Refining an antibody Fv against a Shewanella SnoaL-like protein

A phenylalanine on a helix stands out at this site, with hydrophobic strand residues and charged side chains nearby. It belongs to the target, a SnoaL-like domain-containing protein from Shewanella. Every structure and binding effect described here is computed rather than measured.

Target sequence: MPLIAEQTAEALVQAQLVAYNQHDLASFVALFSDDVCIYRPPTTEPVIRGKAAFSDFYQNERFNLPHLHAEILNRMVVGNKVVDHERISGIREEPFEVMVVFEVSNGLIQAMWSFAAN

Starting Fv: VH: QVQLQQSGPRLVRPSQTLSLTCAISGDSISFYGATSSWIRQSPSRGLEWLGRTHDVLEWTNDYAVSVKSRITVNPDTSRNQFTLQLNSVTPEDTALYYCARPSRSYTRSGNHFEYWGQGTLVTVSS VL: QSALTQPASVSGSPGQSITISCTGTSSDVGYSNFVSWYQQHPDKAPKVLLYEVSKRASGVSSRFSGSKSGNTASLTISGLQAEDQADYHCSSRARNNIYVFGGGTKLTVL

Modelled complex:
Amino acid sequence: MPLIAEQTAEALVQAQLVAYNQHDLASFVALFSDDVCIYRPPTTEPVIRGKAAFSDFYQNERFNLPHLHAEILNRMVVGNKVVDHERISGIREEPFEVMVVFEVSNGLIQAMWSFAAN
Amino acid sequence: QVQLQQSGPRLVRPSQTLSLTCAISGDSISFYGATSSWIRQSPSRGLEWLGRTHDVLEWTNDYAVSVKSRITVNPDTSRNQFTLQLNSVTPEDTALYYCARPSRSYTRSGNHFEYWGQGTLVTVSS
Amino acid sequence: QSALTQPASVSGSPGQSITISCTGTSSDVGYSNFVSWYQQHPDKAPKVLLYEVSKRASGVSSRFSGSKSGNTASLTISGLQAEDQADYHCSSRARNNIYVFGGGTKLTVL
Repeated sequence: MPLIAEQTAEALVQAQLVAYNQHDLASFVALFSDDVCIYRPPTTEPVIRGKAAFSDFYQNERFNLPHLHAEILNRMVVGNKVVDHERISGIREEPFEVMVVFEVSNGLIQAMWSFAAN
Repeated sequence: QVQLQQSGPRLVRPSQTLSLTCAISGDSISFYGATSSWIRQSPSRGLEWLGRTHDVLEWTNDYAVSVKSRITVNPDTSRNQFTLQLNSVTPEDTALYYCARPSRSYTRSGNHFEYWGQGTLVTVSS
Repeated sequence: QSALTQPASVSGSPGQSITISCTGTSSDVGYSNFVSWYQQHPDKAPKVLLYEVSKRASGVSSRFSGSKSGNTASLTISGLQAEDQADYHCSSRARNNIYVFGGGTKLTVL
């Protein structure tokens, strides 16, 4: 069970990365739960809650950017969680790094925690 | 009541850096979706958006192509203000400068300018 | 050079309706509904009238309405009043998060 869960979690997070780099909103959003949340620690309340707000954010703040690209530098998989060390280009003038923790439940990504490098 | 109060020099010599500050009262500079912009106006160019600093998952900056190589917009969260720096100014940078922010009710994308500073007429001349 | 095209001037009589156009490209006005309109009286900062094409800002009269078709947005002012005499500016958030303004339209109420 743990190994299968890890393979499922990683496959889902990899699929969202592929859709993200294609700027394919429909394919991307389909990988997330209806009640998906994005968090920005150290705050405990989600900054984005629910698929409607989630879809609006990526449509208007990410996939509108023609050169948006995320490169995975390192990945860890622990149970139903995936941690991606990302280098993102196309948002700022220079590429920047973030750490994102994904939580998978019931075959969909249910939560993301985004940590800035600084 | 949200108010934007501008400060900075009104006369700057060519080749120097133009620096302006916009202090915010009645709202925070930092919240999810916060955006803080600089806009200038001249008879020859009308209104011209210069750039912004934007707080979503991370602070990001967007700058107009015409000034991108010379501009910096920075948040100062400890003082609840944001700044404009425009390097290597010429007389063509003479304009009335405004800071501007959207209403907090519609702030996720920062797609309009509800609050404006009082304006600072900056002259670039020897 | 402004990125969005507006007529330089328009005029109307009290009580009439007028429309001001704002034409951009598929990368700005035609890309999304992030189009806004501003009124500016002499020696004052611009005041937002409409955002997201047709939504009125707080306290703005229902005489101001907006629409968009393709790459062209329109501001309509009905029941013209003397205080509507001002400059009017459109703006758009382009696809790459760059904001652009139109050249402005001077409205004269005769």

Antibody residues are marked HC (heavy chain) or LC (light chain) and numbered sequentially along each chain; unmarked residues are the target's. Initially, HC Tyr32, HC Val56 and HC Leu57 rest against that phenylalanine, Phe57, while salt bridges engage Arg40, Asp56, Glu61 and Arg62. Each step mutates the parent sequence, the best design so far.

Step 1. HC Tyr32→Glu/HC Arg108→Ala/HC Ser109→Phe/LC Tyr31→His is expected to reduce affinity sharply. In CDR-H1, HC Glu32 keeps Val47 but loses the tyrosine's contacts with Ile48 and Phe57. HC Ala108 gives up the Asp56 salt bridge, and LC His31 only grazes Asn64. New packing of HC Phe109 against Asp56 and Phe57 apparently cannot offset these losses and a charge placed beside hydrophobic residues. The parent sequence stays.

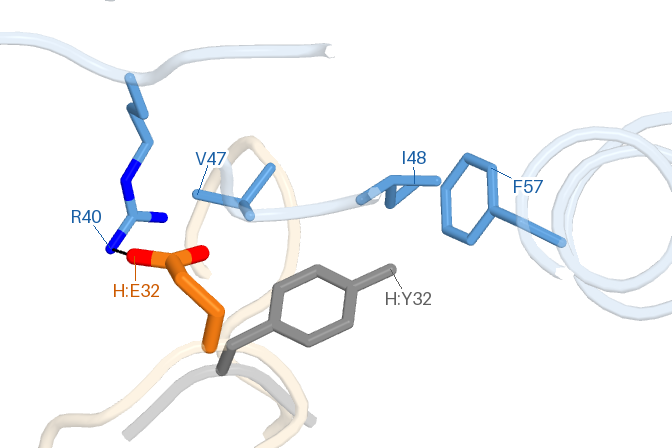
HC Tyr32→Glu near Val47, Ile48 and Phe57, with the old side chain gray, the new one orange and target residues blue. Each close-up shows one of several predicted models, with close polar atoms joined by dashes; some don't hold up in repeat predictions, and the text doesn't count them.

Step 2. HC Leu57→Glu/LC Tyr31→Ser/LC Arg93→Thr is a much poorer predicted binder and is dropped. It cannot be placed reliably on the target, so only the old contacts offer clues. A carboxylate replaces the leucine lying against Phe57, serine removes the ring beside Asn64, and threonine cannot reproduce the salt bridge from LC Arg93 to Glu61. Any of these could be costly.

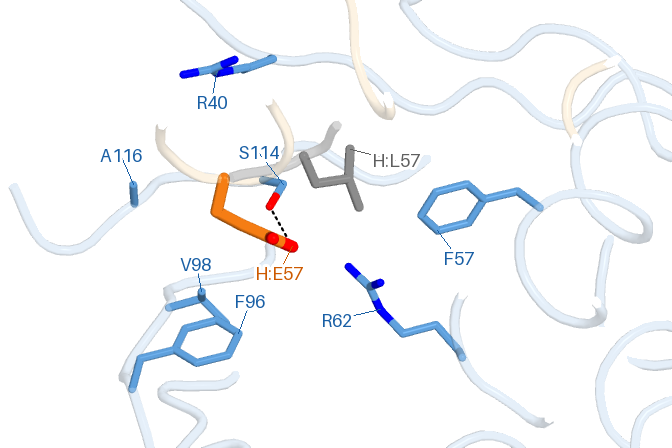
HC Leu57→Glu, shown with target Arg40, Phe57 and Arg62.

Step 3. HC Arg52→Lys/HC Asn61→Gly/HC Arg108→Glu/LC Arg95→Lys is computed to be strongly unfavorable, and its binding geometry is uncertain. In the parent sequence, which is retained, HC Arg108 pairs with Asp56, so glutamate there may turn attraction into repulsion. Lysine preserves the charge of LC Arg95 but perhaps not its hydrogen bonding and fit against Asn64.

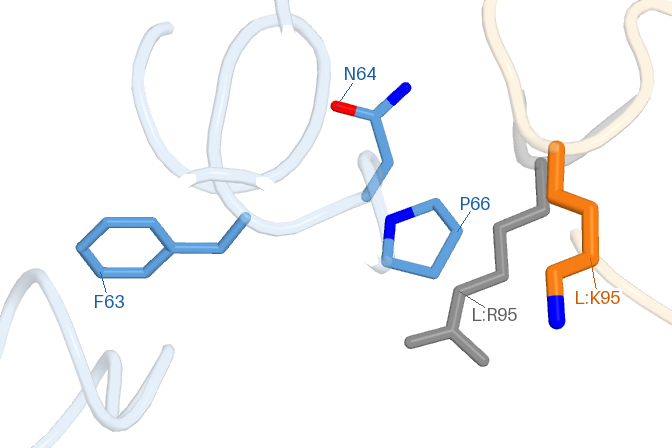
LC Arg95→Lys, overlaid on the parent pose beside Phe63, Asn64 and Pro66.

Step 4. HC Glu58→Val/HC Thr60→Val/HC Thr107→Gly/HC Arg108→Tyr is predicted to improve binding and becomes the parent sequence. In CDR-H2, HC Val58 keeps contact with Phe96 and HC Val60 with Ile91, while both leave Arg92. The salt bridges to Arg62 and Asp56 disappear; HC Tyr108 merely brushes Phe57 and Glu61, and HC position 107 still makes no lasting contact. The HC Val56 backbone switches its hydrogen bond from Arg40 to Arg62. Small nonpolar side chains plausibly suit Ile91 and Phe96, although no mutation is tested alone.

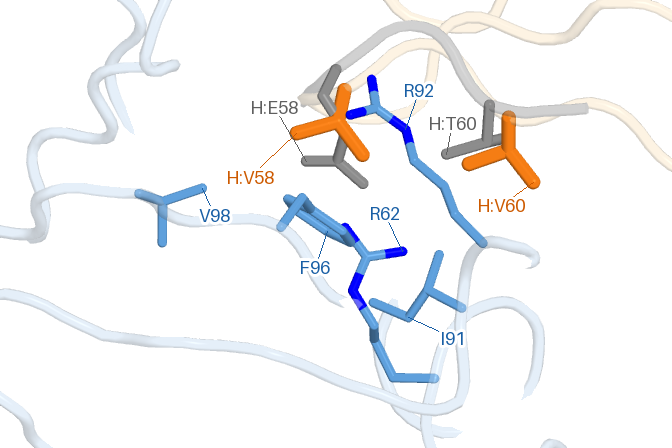
HC Glu58→Val/HC Thr60→Val, with Arg62, Ile91, Arg92 and Phe96.

Step 5. HC His54→Tyr/HC Trp59→Glu/HC Val60→Trp/LC Asn97→Tyr is predicted to impair binding severely and is discarded. HC Trp60 spreads across Ile91, Arg92 and Phe96, and LC Tyr97 abandons Asn64 for Ile91 and Arg92. The antibody shifts: HC Glu59 pairs with Arg40, HC Arg52 approaches the like-charged Arg92, and LC Arg93 loses its bond to the Asn60 backbone. The larger rings may gain their contacts by displacing the rest of the interface.

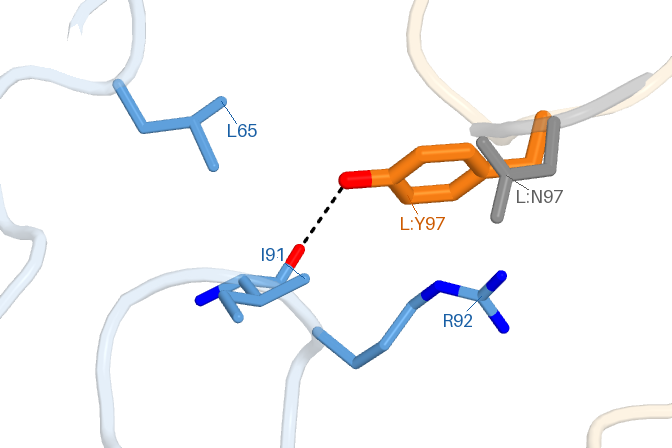
LC Asn97→Tyr near Leu65, Ile91 and Arg92, with the parent antibody overlaid on the new pose.

Step 6. HC Leu57→Ile/HC Gly110→Gln/LC Phe34→Tyr yields a poorer predicted binder. HC Ile57 retains Ile38 and Phe57, adding Val47 and a backbone hydrogen bond to Arg40. LC Tyr34 adds a hydrogen bond to Asn60, while HC Gln110, like the glycine, has no persistent partner on the target. These apparent gains do not explain the decline. The parent sequence is unchanged.

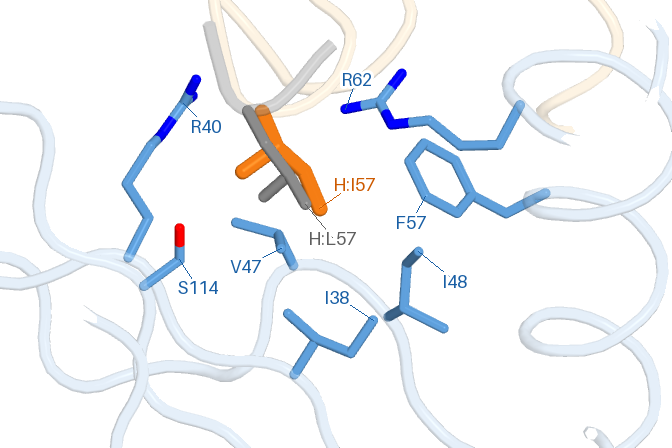
HC Leu57→Ile among Ile38, Arg40, Val47 and Phe57.

Step 7. HC Asp55→Leu/HC Leu57→Ile/HC Trp59→Glu is expected to enhance affinity and is carried forward. HC Leu55 lies against Arg40 in place of a salt bridge, and HC Ser30 now hydrogen-bonds to that arginine. HC Ile57 reaches beyond Ile38 and Phe57 to Ile48, Tyr58 and Met112. HC Glu59 keeps the backbone bond to Arg92, and HC Tyr32 gains a main-chain bond with Val47. Fuller hydrophobic packing is a plausible reason. Yet HC Ile57 and HC Glu59 each appear in an earlier rejected variant, so context probably matters.

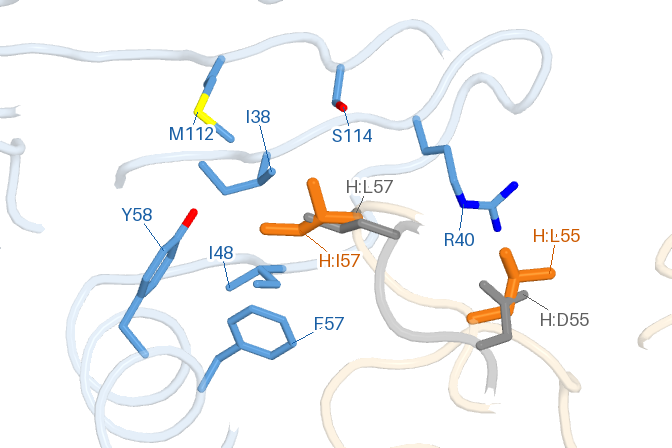
HC Asp55→Leu/HC Leu57→Ile, with Ile38, Arg40, Ile48, Phe57, Tyr58 and Met112.

Step 8. For HC Val56→Gln/HC Val58→Tyr/HC Glu59→Gln, the computed effect is highly unfavorable, and the parent sequence stands. No dependable model of the complex emerges. HC Gln56 brings a polar amide to where valine touches Val47, Ile48 and Phe57, and HC Tyr58 may be too bulky beside Phe96. HC position 59 bonds through its backbone, making it a less obvious cause.

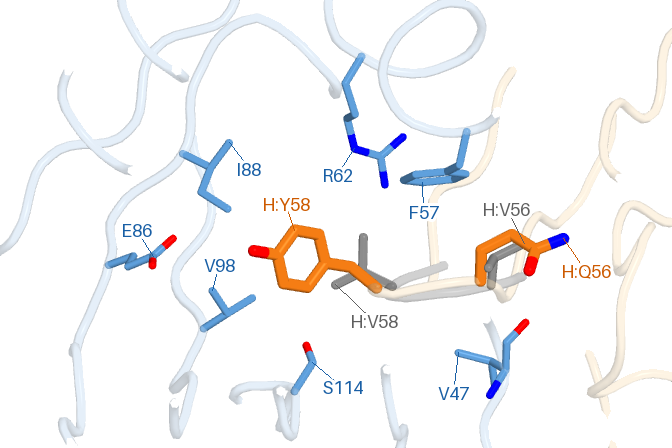
HC Val56→Gln/HC Val58→Tyr, shown with Val47, Phe57, Arg62 and Val98.

Step 9. HC Tyr32→Asp/HC Ile57→Leu/LC Arg93→Phe is expected to reduce affinity greatly and is not kept. HC Asp32 preserves the main-chain bond with Val47 but loses Ile48 and Ala53. HC Leu57 picks up Ser114 while releasing Ile48, Phe57 and Met112. LC Phe93 still touches Asn60 and Glu61, without arginine's hydrogen bond or salt bridge. Both hydrophobic packing and charge pairing seem to suffer.

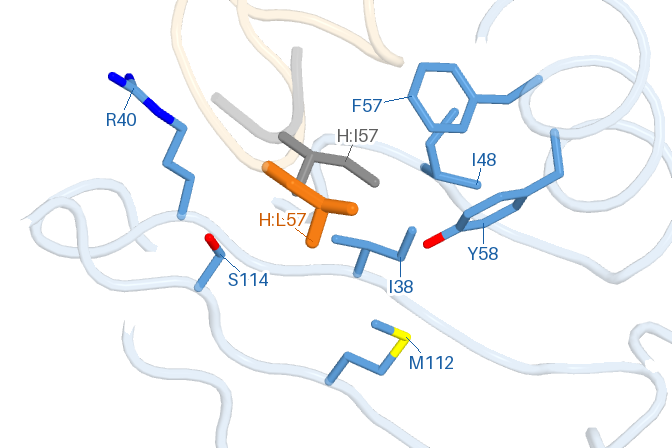
HC Ile57→Leu amid Ile38, Phe57, Tyr58, Met112 and Ser114.

Step 10. HC Ser30→Glu/HC Val56→Thr/LC Tyr31→Phe/LC Phe34→Leu is predicted to impair binding, leaving the parent sequence in place. HC Glu30 loses the hydrogen bond to Arg40, and LC Phe31, lacking a hydroxyl, loses the one to the Asn64 backbone. HC Thr56, shaped like valine but more polar, keeps Ile48 and Phe57 but not Val47. LC Leu34 still meets Asn60. Several small losses may add up.

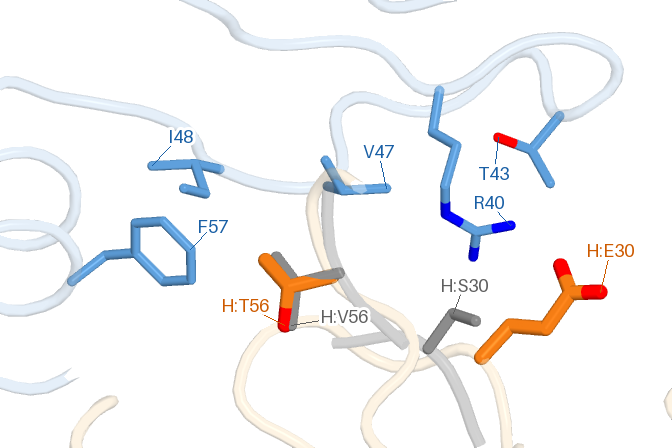
HC Ser30→Glu/HC Val56→Thr, with Arg40, Thr43, Val47, Ile48 and Phe57.

Step 11. HC Ser30→Ile/HC Leu55→Asn/HC Tyr108→Gly/LC Arg93→Tyr gives a far poorer predicted binder and is set aside. Its position on the target is unresolved. Judging from the parent sequence, the mutations could disturb hydrogen bonding and packing at Arg40, while removing the ring against Asp56 and a positive charge facing Glu61.

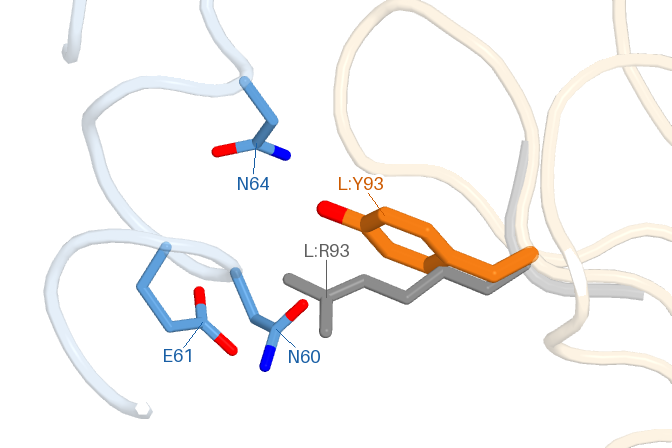
LC Arg93→Tyr, superimposed on the parent pose near Asn60, Glu61 and Asn64.

Step 12. HC Ser30→Glu/HC His54→Asp/HC Ile57→Val is computed to be very unfavorable and is rejected. Where histidine rests against Phe57 and Glu61, HC Asp54 puts a negative charge close to that glutamate. The shorter HC Val57 gains a backbone bond to Ser114 but retains only Phe57 among isoleucine's partners. HC Glu30 again forfeits the Arg40 bond. Repulsion and an underfilled hydrophobic patch are likely contributors.

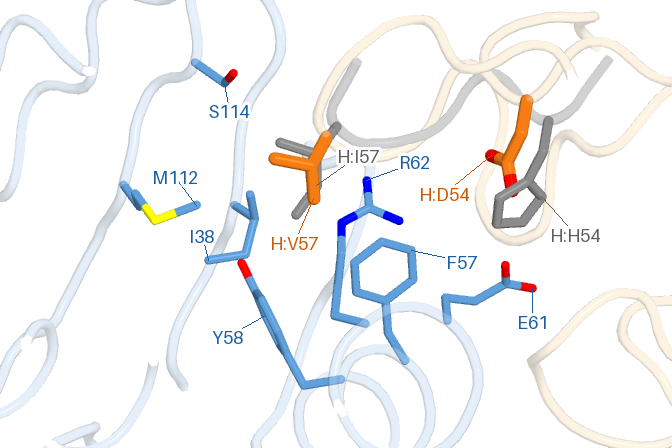
HC His54→Asp/HC Ile57→Val, with Ile38, Phe57, Tyr58, Glu61 and Met112.

Step 13. HC Val60→Ile/HC Tyr108→Asn/LC Phe34→Tyr is expected to reduce affinity, so the parent sequence remains. HC Ile60 still touches Ile91, while HC Asn108 and LC Tyr34 keep their packing and add hydrogen bonds to Asp56 and Asn60, respectively. The contacts leave the result unexplained, though in general a new hydrogen bond must repay the cost of shedding water.

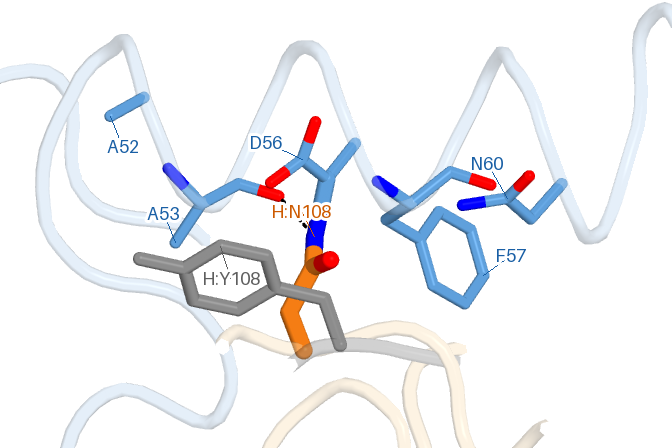
HC Tyr108→Asn beside Ala53, Asp56, Phe57 and Asn60.

Step 14. HC His54→Gln/HC Ile57→Leu/HC Ser109→Phe/LC Arg93→Phe is predicted to impair binding greatly and is not adopted. HC Gln54 hydrogen-bonds to Glu61 but leaves Phe57, and HC Leu57 again engages Ser114, this time losing Ile38, Ile48 and Tyr58. HC Phe109 sacrifices serine's hydrogen bonds to Asp56 and Asn60, and LC Phe93 removes a salt bridge to Glu61. The phenylalanines appear ill suited to this polar stretch of helix.

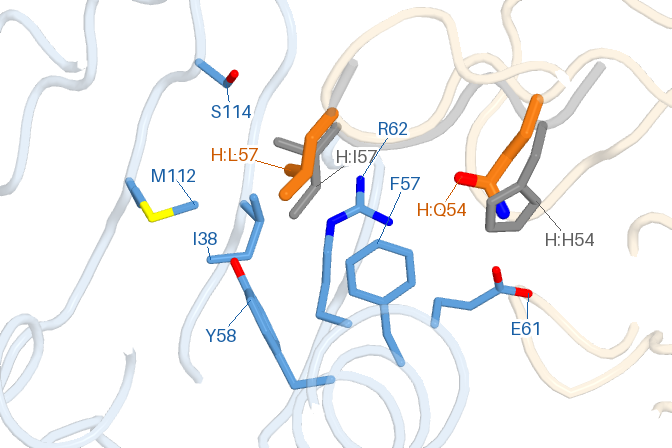
HC His54→Gln/HC Ile57→Leu, with Ile38, Phe57, Tyr58, Glu61 and Ser114.

The best predicted binder is the step 7 design. It incorporates step 4 and differs from the start by HC Asp55→Leu/HC Leu57→Ile/HC Glu58→Val/HC Trp59→Glu/HC Thr60→Val/HC Thr107→Gly/HC Arg108→Tyr. Its interface is modelled with confidence.

Final Fv: VH: QVQLQQSGPRLVRPSQTLSLTCAISGDSISFYGATSSWIRQSPSRGLEWLGRTHLVIVEVNDYAVSVKSRITVNPDTSRNQFTLQLNSVTPEDTALYYCARPSRSYGYSGNHFEYWGQGTLVTVSS VL: QSALTQPASVSGSPGQSITISCTGTSSDVGYSNFVSWYQQHPDKAPKVLLYEVSKRASGVSSRFSGSKSGNTASLTISGLQAEDQADYHCSSRARNNIYVFGGGTKLTVL

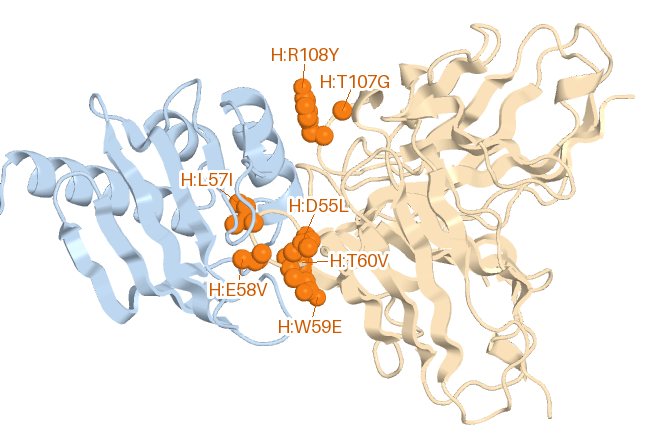
The final complex, with the target pale blue, the antibody pale orange and side chains that differ from the start as orange spheres.

Against this target, the predictions favor a largely hydrophobic CDR-H2. HC Ile57 fits among Ile38, Ile48, Phe57, Tyr58 and Met112, with HC Val56 alongside and HC Leu55 against Arg40. Compact valines at HC 58 and HC 60 meet Phe96 and Ile91, and the aromatic HC Tyr32 covers Ile48 and Ala53.

Around this core, they favor positive charges at HC Arg52 and LC Arg93 facing Glu61, HC His54 against Phe57 and Glu61, and LC Phe34 against Asn60. Hydroxyls at HC Ser30, HC Ser109 and LC Tyr31 supply hydrogen bonds to Arg40, Asn60 and the Asn64 backbone, respectively.

Because mutations always come in groups, each preference is an inference. With that caution, the predictions argue against acidic residues at HC 32, HC 54 or HC 57, polar replacements for HC Val56, large rings at HC 58 or HC 60, and loss of LC Arg93. They favor close nonpolar fit in CDR-H2 over preserving every salt bridge or adding hydrogen bonds at the rim.